User: The target is a transcription regulator PadR N-terminal domain-containing protein.

Target sequence: MMNIEEYMKTEITNKLISTPMKLLLIIGLLYEETQEWPGVSEIYTQINRNTHVWYNWQDFFLQQGLIEIKETKSAVGSTKKIVILTEKGRKIYELLKDCMDRLALIENEK

Starting antibody Fv, numbered sequentially along each chain: VH: QVQLVQSGAEVKKPGSSVKVSCKVSGGIFNSYSINWVRQAPGQGLEWMGRIVPRFGKINYAQKFQGRVTITADESTSTAYMELSSLRSEDTAVYYCARSRFPGPIMIWGQGTMVTVSS VL: DIQMTQSPSSLSASVGDRVTITCQASQDVFKFLNWYQHKPGKAPNLLISDASTLQTGVPSRFSGSGSGTHFTFTISSLQPEDIATYYCQHTWKGKTSTFGQGTKLEIK

Predicted complex (target, then binder):
Amino acid sequence: MMNIEEYMKTEITNKLISTPMKLLLIIGLLYEETQEWPGVSEIYTQINRNTHVWYNWQDFFLQQGLIEIKETKSAVGSTKKIVILTEKGRKIYELLKDCMDRLALIENEK
Amino acid sequence: QVQLVQSGAEVKKPGSSVKVSCKVSGGIFNSYSINWVRQAPGQGLEWMGRIVPRFGKINYAQKFQGRVTITADESTSTAYMELSSLRSEDTAVYYCARSRFPGPIMIWGQGTMVTVSS
Amino acid sequence: DIQMTQSPSSLSASVGDRVTITCQASQDVFKFLNWYQHKPGKAPNLLISDASTLQTGVPSRFSGSGSGTHFTFTISSLQPEDIATYYCQHTWKGKTSTFGQGTKLEIK
Repeated sequence: MMNIEEYMKTEITNKLISTPMKLLLIIGLLYEETQEWPGVSEIYTQINRNTHVWYNWQDFFLQQGLIEIKETKSAVGSTKKIVILTEKGRKIYELLKDCMDRLALIENEK
Repeated sequence: QVQLVQSGAEVKKPGSSVKVSCKVSGGIFNSYSINWVRQAPGQGLEWMGRIVPRFGKINYAQKFQGRVTITADESTSTAYMELSSLRSEDTAVYYCARSRFPGPIMIWGQGTMVTVSS
Repeated sequence: DIQMTQSPSSLSASVGDRVTITCQASQDVFKFLNWYQHKPGKAPNLLISDASTLQTGVPSRFSGSGSGTHFTFTISSLQPEDIATYYCQHTWKGKTSTFGQGTKLEIK
């Protein structure tokens, strides 16, 4: 089974999957892996800290109702913002995940 | 579509263990979370734990931590729940149930009756 | 673990009545609160996801509302087939999930 880094680096992902699709996958996979909704800093880690990649798409995700941003308390009590997939965002994430899982099966065929 | 078929009913002695299987057919096994939920006679639904096969993540309800073991075998598309040190109050119907992670439980197995008696 | 407390634990109502069940979470669960119907001899059935989203095929007399720690489930006009035990469940944090203790609904 591929971990999140391997999942996001397959040749098919790098060539066929658009940047916003990758970002939605990252949010959902981080949630599944860590059992917590990710902060923006955790998303940055998955995109080699290219913060402009996130900011280019954040407003679109909000405008289309794919994400919500919620303030919460960190372990040390400071405020942090987490990114939550909405019900619509989760439906899209699940479709993308199913697609990527099936594409990975195809890529491994001879 | 996705179906969950559980192993048959079991009768166990106090102090022993039970292992219930849950075979998943349809869909990609690693794309879903498998939850275990039980209901003792006259009682409510009780979430026991979950496995997220993609990442090998397993979570247990605090009440069952130390007595429950949840595993999965990807090659057979089967999840297992083992409950040890059985007591009479562990008599219940045990369900495996699938959710898309994150999300509600949508598909349930038929249930497995486990009876713990002397 | 986040505790879910339902109220009332049992309820008797007449056909046509408006029925309201509440669910209180011990911590903020945002909108990640689901409602299930459980009838004897059957597996539980998801009625409402994410506090207010009615599932496909579920009659419109069922509804849900709420956010944070307080949630409400309503049957606008009780029908005989609605005899069941109803459960709330949170899915806010992925590590654990919990059900409320249930509300047994009977027709009188």

Advisor: All structures and outcomes here are computed predictions, not laboratory measurements.

User: Light-chain S49 hydrogen-bonds to target E87, and light-chain T91 grazes target Y31. I'm curious whether S49H+T91L holds the target more firmly.

Advisor: No, about as firmly in the prediction, so the starting design stays. Both new residues only graze those partners, and target E87 loses its hydrogen bonds to light-chain positions 49 and 53, apparently at little net cost.

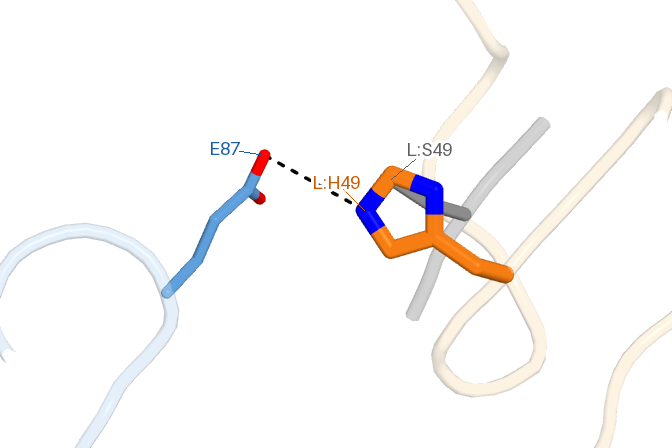
Light-chain S49H beside target E87, with the old side chain gray, the new orange and the target blue. Dashes in these pictures mark polar contacts in a single prediction; the description keeps to bonds found in a majority of the models.

User: Heavy-chain P102 rests against target Y31, W37 and R90, while light-chain D50 salt-bridges target R90 near E87. Is P102D+D50N predicted to bind more strongly?

Advisor: No, it appears to bind far more weakly, and no reliable binding pose emerges. Placing a charge against aromatic rings and removing a salt bridge could both contribute.

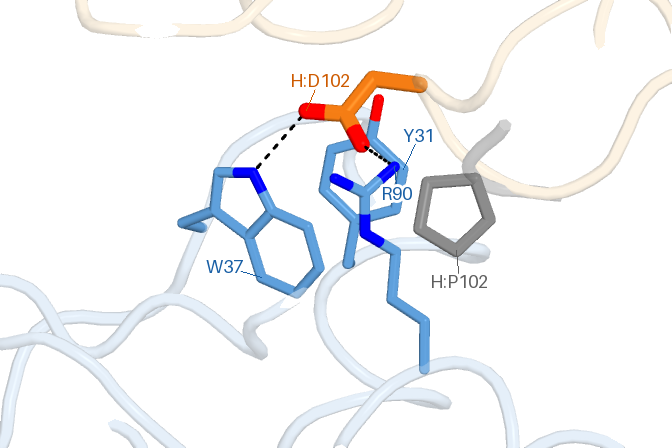
Heavy-chain P102D with target Y31, W37 and R90.

User: Light-chain F30 contacts target K70 and I84, and light-chain T53 hydrogen-bonds to target E87. What's the verdict on F30Y+T53N?

Advisor: Favourable: predicted binding improves, making this the best design so far and the base for the next mutant. Those contacts survive, and tyrosine adds a hydrogen bond to target E68. Its hydroxyl may explain the gain, though neither mutation is tested alone.

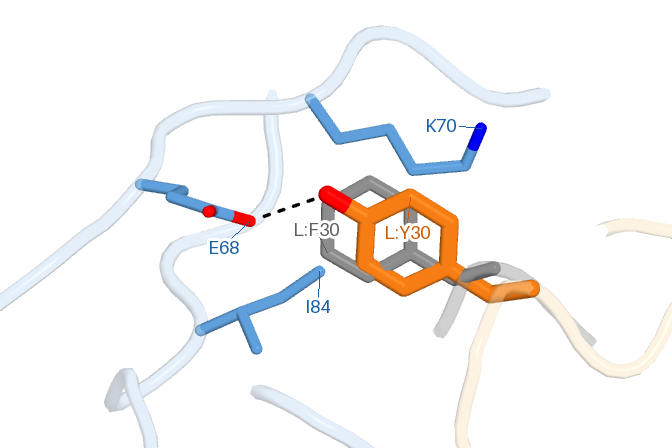
Light-chain F30Y with target E68, K70 and I84.

User: Heavy-chain P53 brushes target M1, and light-chain N53 hydrogen-bonds to target E87. Tell me if P53M+N53H compromises binding.

Advisor: No, modelled binding is intact but no better, so neither is kept. Methionine finds no lasting contact, while histidine preserves the bond, suggesting that target E87 accepts several polar partners.

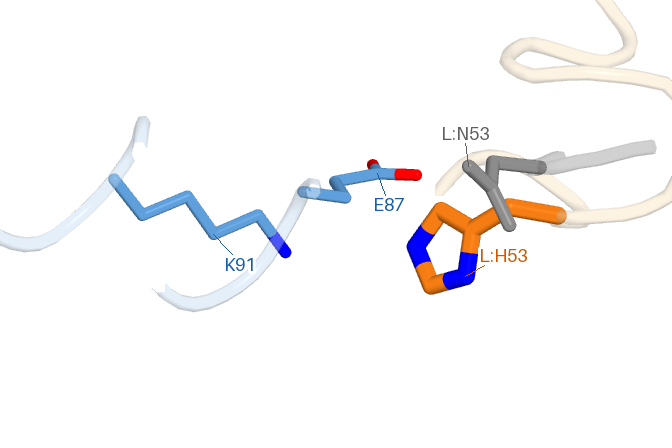
Light-chain N53H with target E87 and K91.

User: Light-chain F32 lies against target W37, I84 and R90, and light-chain K93 skims target Y31, Q35 and E36. Which direction does binding move with F32P+K93N?

Advisor: Sharply downward in the prediction, with no dependable pose. Proline may distort the loop besides removing an aromatic ring, but the lost lysine could also matter.

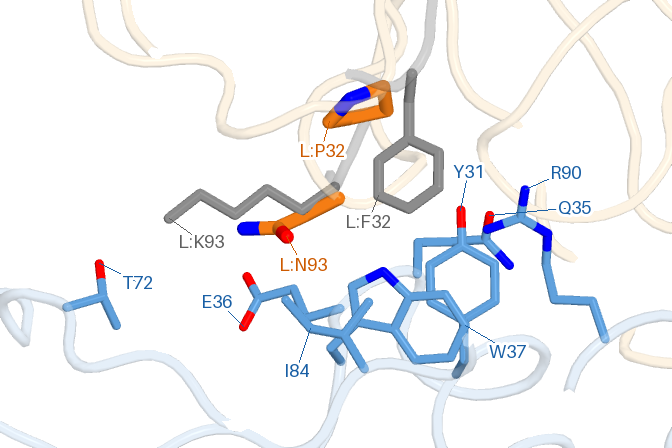
Light-chain F32P+K93N with target residues including E36, W37 and I84.

User: Heavy-chain P102 meets target Y31, W37 and R90, and light-chain K31 salt-bridges target E68. Is P102L+K31N harmful or helpful to the complex?

Advisor: It is predicted to be very harmful, leaving the binder's placement uncertain. Leucine may be too large for proline's niche, and asparagine cannot replace the charge pairing.

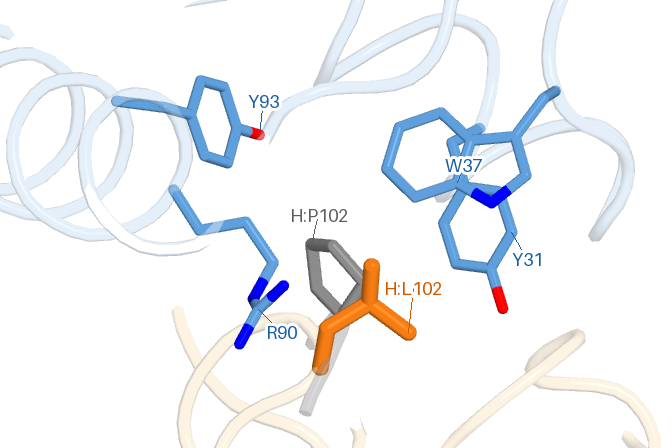
Heavy-chain P102L with target Y31, W37, R90 and Y93.

User: Heavy-chain S31 hydrogen-bonds to target D101, as light-chain Y30 does to target E68. I'd appreciate your insight on whether S31D+Y30W binds more firmly than the best design so far.

Advisor: No, less firmly, as modelled. Both hydrogen bonds disappear, although tryptophan touches target E68 and I84. The new aspartate sits near target D98 and D101, which probably repel it.

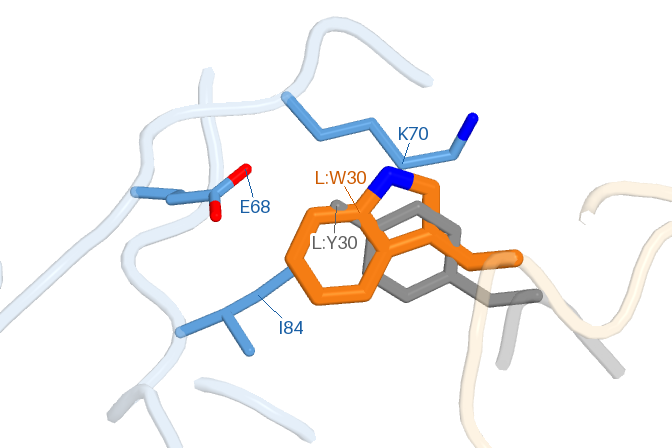
Light-chain Y30W with target E68, K70 and I84.

User: Heavy-chain K57 touches target E33, and light-chain G94 shares a backbone hydrogen bond with target Q35. Is K57R+G94E predicted to bind more strongly?

Advisor: No, weaker binding is expected. Arginine bonds to the backbone of target E33, while glutamate leans on target Y31 and loses glycine's backbone bond. A side chain may fit this loop position poorly.

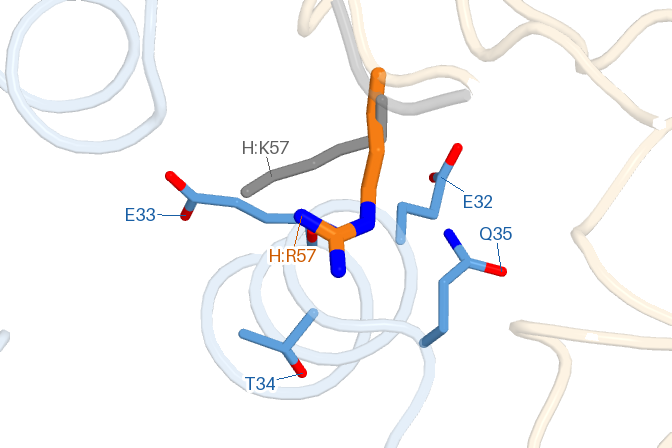
Heavy-chain K57R with target E32, E33, T34 and Q35.

User: Heavy-chain F101 contacts target Y31 and E32, and heavy-chain P102 contacts target Y31, W37 and R90. What's the verdict on F101H+P102V?

Advisor: Unfavourable, with weaker predicted binding. Histidine touches target E32 and Y93 but leaves Y31, while valine keeps proline's partners. A more polar ring or a less rigid loop could be responsible.

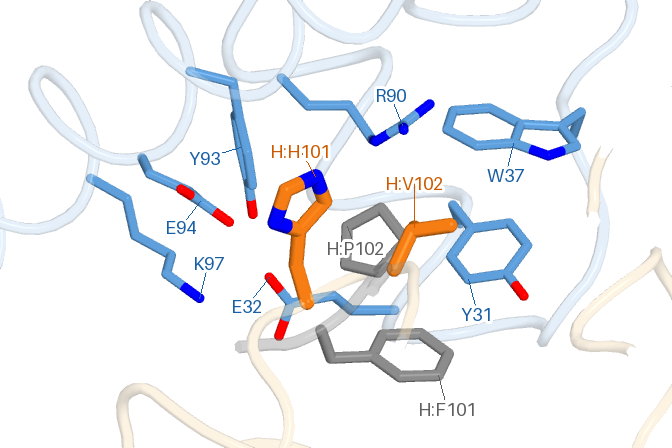
Heavy-chain F101H+P102V with target residues including Y31, E32, W37 and Y93.

User: Heavy-chain R100 rests on target E94, and light-chain F32 on target W37, I84 and R90. Tell me if R100Y+F32Q compromises binding.

Advisor: No, computed binding is about the same, and the mutant is set aside. Tyrosine still meets target E94, while glutamine only skims W37 and I84. A new hydrogen bond from light-chain Q55 to target E87 may compensate.

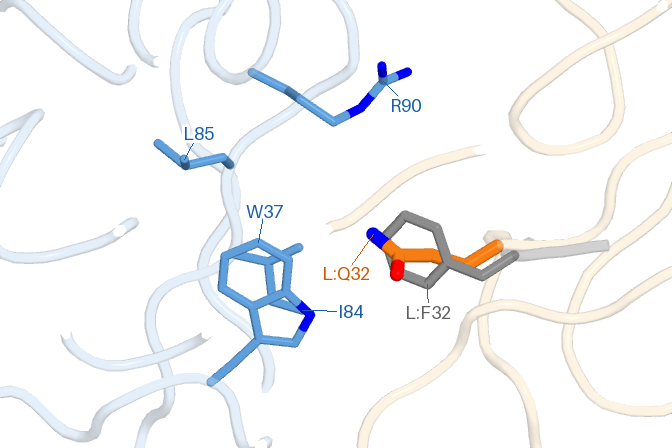
Light-chain F32Q with target W37, I84, L85 and R90.

User: Heavy-chain P53 grazes target M1, while heavy-chain R54 touches target Y7 and K97 and salt-bridges D101. Which way does binding move with P53E+R54V?

Advisor: Steeply downward, according to the prediction. There is no trustworthy pose to inspect, but removing a positive charge and adding a negative one probably suits this acidic surface badly.

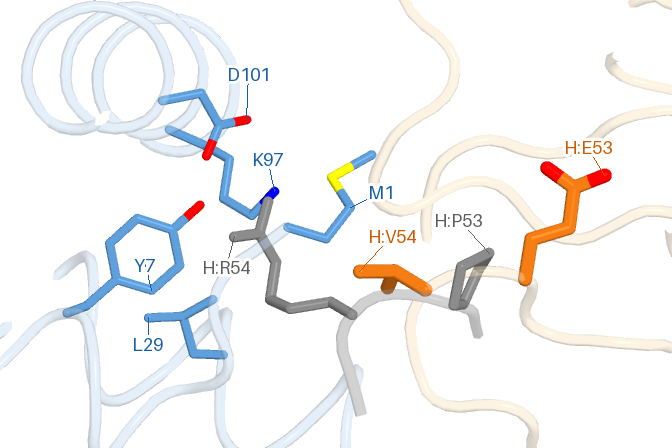
Heavy-chain P53E+R54V with target residues including M1, Y7, K97 and D101.

User: Heavy-chain R100 contacts target E94, whereas heavy-chain M106 has no stable target partner. Is R100K+M106P harmful or helpful?

Advisor: Helpful in the prediction, so it becomes the best design so far. Lysine stays against target E94 and gains a backbone hydrogen bond to K97, and heavy-chain P102 gains one to target Y31. The new proline makes no lasting target contact but might help shape the loop.

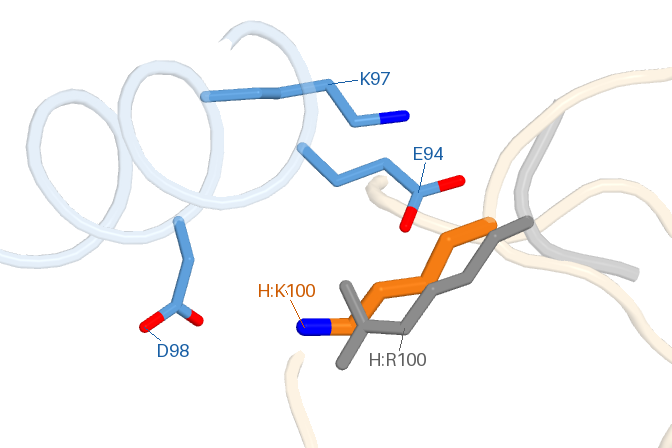
Heavy-chain R100K with target E94, K97 and D98.

User: Heavy-chain N30 lacks a consistent contact, while heavy-chain F55 nestles among target N3, I4, L29, E32 and E33. I'm curious whether N30Q+F55D binds more firmly.

Advisor: No, it is predicted to bind far less firmly. Glutamine reaches target M1, but aspartate merely brushes E33, and heavy-chain R54 switches its salt bridge from target D101 to E32. Aspartate is probably a poor match for this hydrophobic patch bordered by acids.

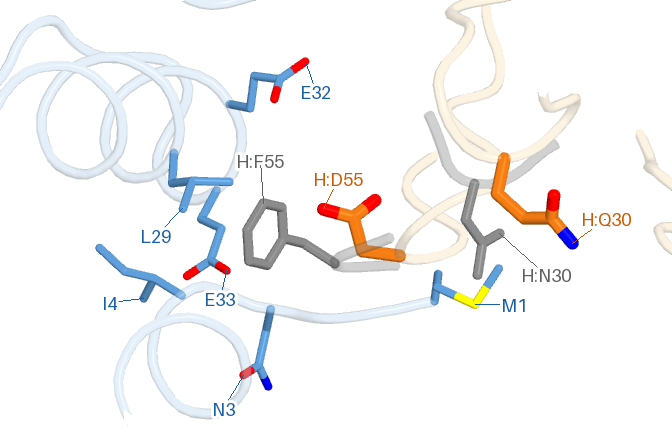
Heavy-chain N30Q+F55D with target residues including M1, I4, L29 and E33.

User: Heavy-chain V52 lightly touches target E32 and Q35, and light-chain F32 covers target W37 and I84. Is V52A+F32L predicted to bind more strongly?

Advisor: No, its modelled binding is weaker. Alanine has no stable contact, leucine keeps only target W37, and heavy-chain F55 loses target I4. Looser packing may explain it, but since glutamine was tolerated at light-chain 32 in another pairing, the missing ring need not be the cause.

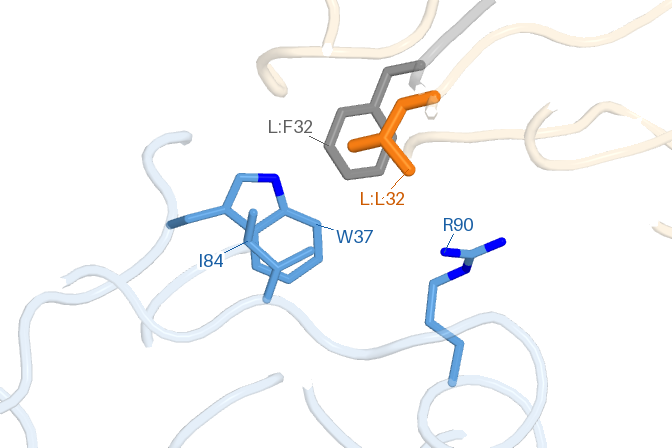
Light-chain F32L with target W37, I84 and R90.

User: Heavy-chain R50 hydrogen-bonds to target Q35, and heavy-chain R54 salt-bridges target D101 beside Y7 and K97. What's the verdict on R50L+R54T?

Advisor: Unfavourable: expected binding weakens. Leucine just reaches target Q35, threonine retains only Y7, and backbone hydrogen bonds to target K97 vanish. Losing these polar links is the likely cost.

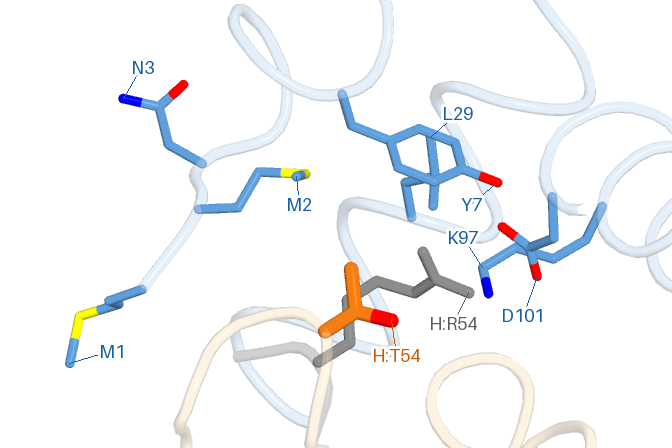
Heavy-chain R54T with target residues including Y7, K97 and D101.

User: Light-chain T91 grazes target Y31, and light-chain T96 has no regular target contact. Tell me if T91S+T96S compromises binding.

Advisor: It doesn't; predicted binding strengthens, and both mutations are kept. The serines add no contacts themselves, but heavy-chain F101 gains target G28 and E32, and light-chain Y30 settles against target E68. Any benefit seems indirect, perhaps from giving neighbouring loops room.

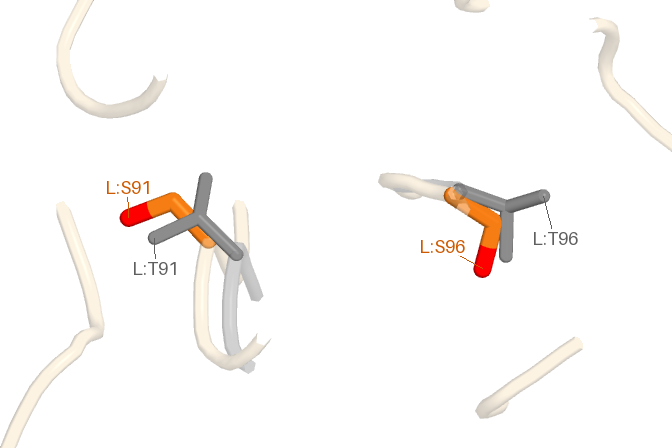
Light-chain T91S+T96S, with no target residue near enough to draw.

User: Heavy-chain R54 touches target Y7 and salt-bridges D101, while light-chain Y30 hydrogen-bonds to target E68 and touches K70 and I84. Which direction does binding move with R54K+Y30W?

Advisor: Far downward, as computed. Lysine keeps the salt bridge but trades target Y7 for K97, and tryptophan keeps the packing without the hydrogen bond. These modest changes don't fully explain so large a drop.

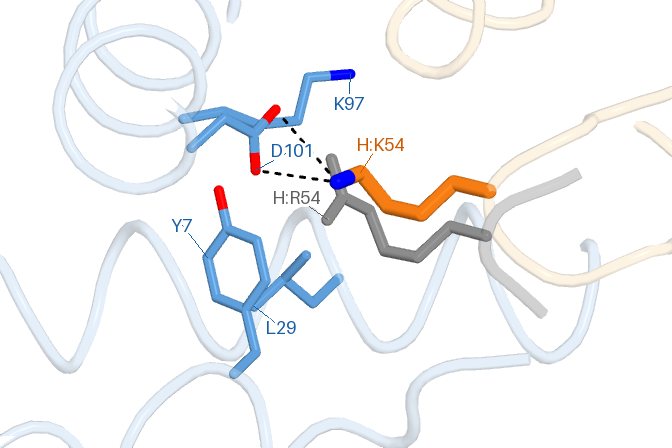
Heavy-chain R54K with target Y7, L29, K97 and D101.

User: Which design is best overall?

Advisor: The one combining heavy-chain R100K+M106P with light-chain F30Y+T53N+T91S+T96S. It is predicted to bind far better than the start, with moderate confidence in its interface.

Final sequence: VH: QVQLVQSGAEVKKPGSSVKVSCKVSGGIFNSYSINWVRQAPGQGLEWMGRIVPRFGKINYAQKFQGRVTITADESTSTAYMELSSLRSEDTAVYYCARSKFPGPIPIWGQGTMVTVSS VL: DIQMTQSPSSLSASVGDRVTITCQASQDVYKFLNWYQHKPGKAPNLLISDASNLQTGVPSRFSGSGSGTHFTFTISSLQPEDIATYYCQHSWKGKSSTFGQGTKLEIK

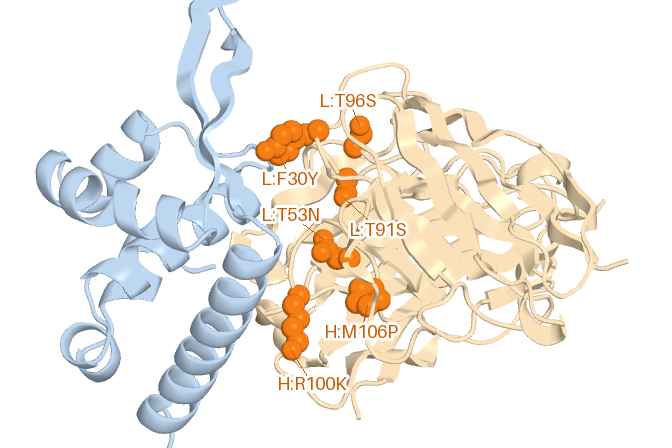
The final complex, with the target pale blue, the binder pale orange and mutated side chains as orange spheres.

User: What does this target want from a binder?

Advisor: The predictions favor aromatic packing surrounded by partners for the target's acidic residues, though paired mutations make each position's role an inference.

On the heavy chain, they favor phenylalanine at 55 against target I4 and L29, and phenylalanine at 101 with compact proline at 102 around target Y31 and W37. Heavy-chain R54 and S31 supply a positive charge and a hydroxyl for target D101, while heavy-chain R50 bonds to target Q35.

On the light chain, they favor tyrosine at 30 and lysine at 31 for target E68, aspartate at 50 for target R90, a hydrogen-bonding residue at 53 for target E87, and glycine at 94 beside target Q35. Residues with little direct contact, such as light-chain S91 and S96, may help too.

The predictions argue against acids at heavy-chain 31, 55 and 102 or light-chain 94, and against proline at light-chain 32. Even conservative-looking swaps, such as lysine at heavy-chain 54 or tryptophan at light-chain 30, appear only in mutants with weaker predicted binding.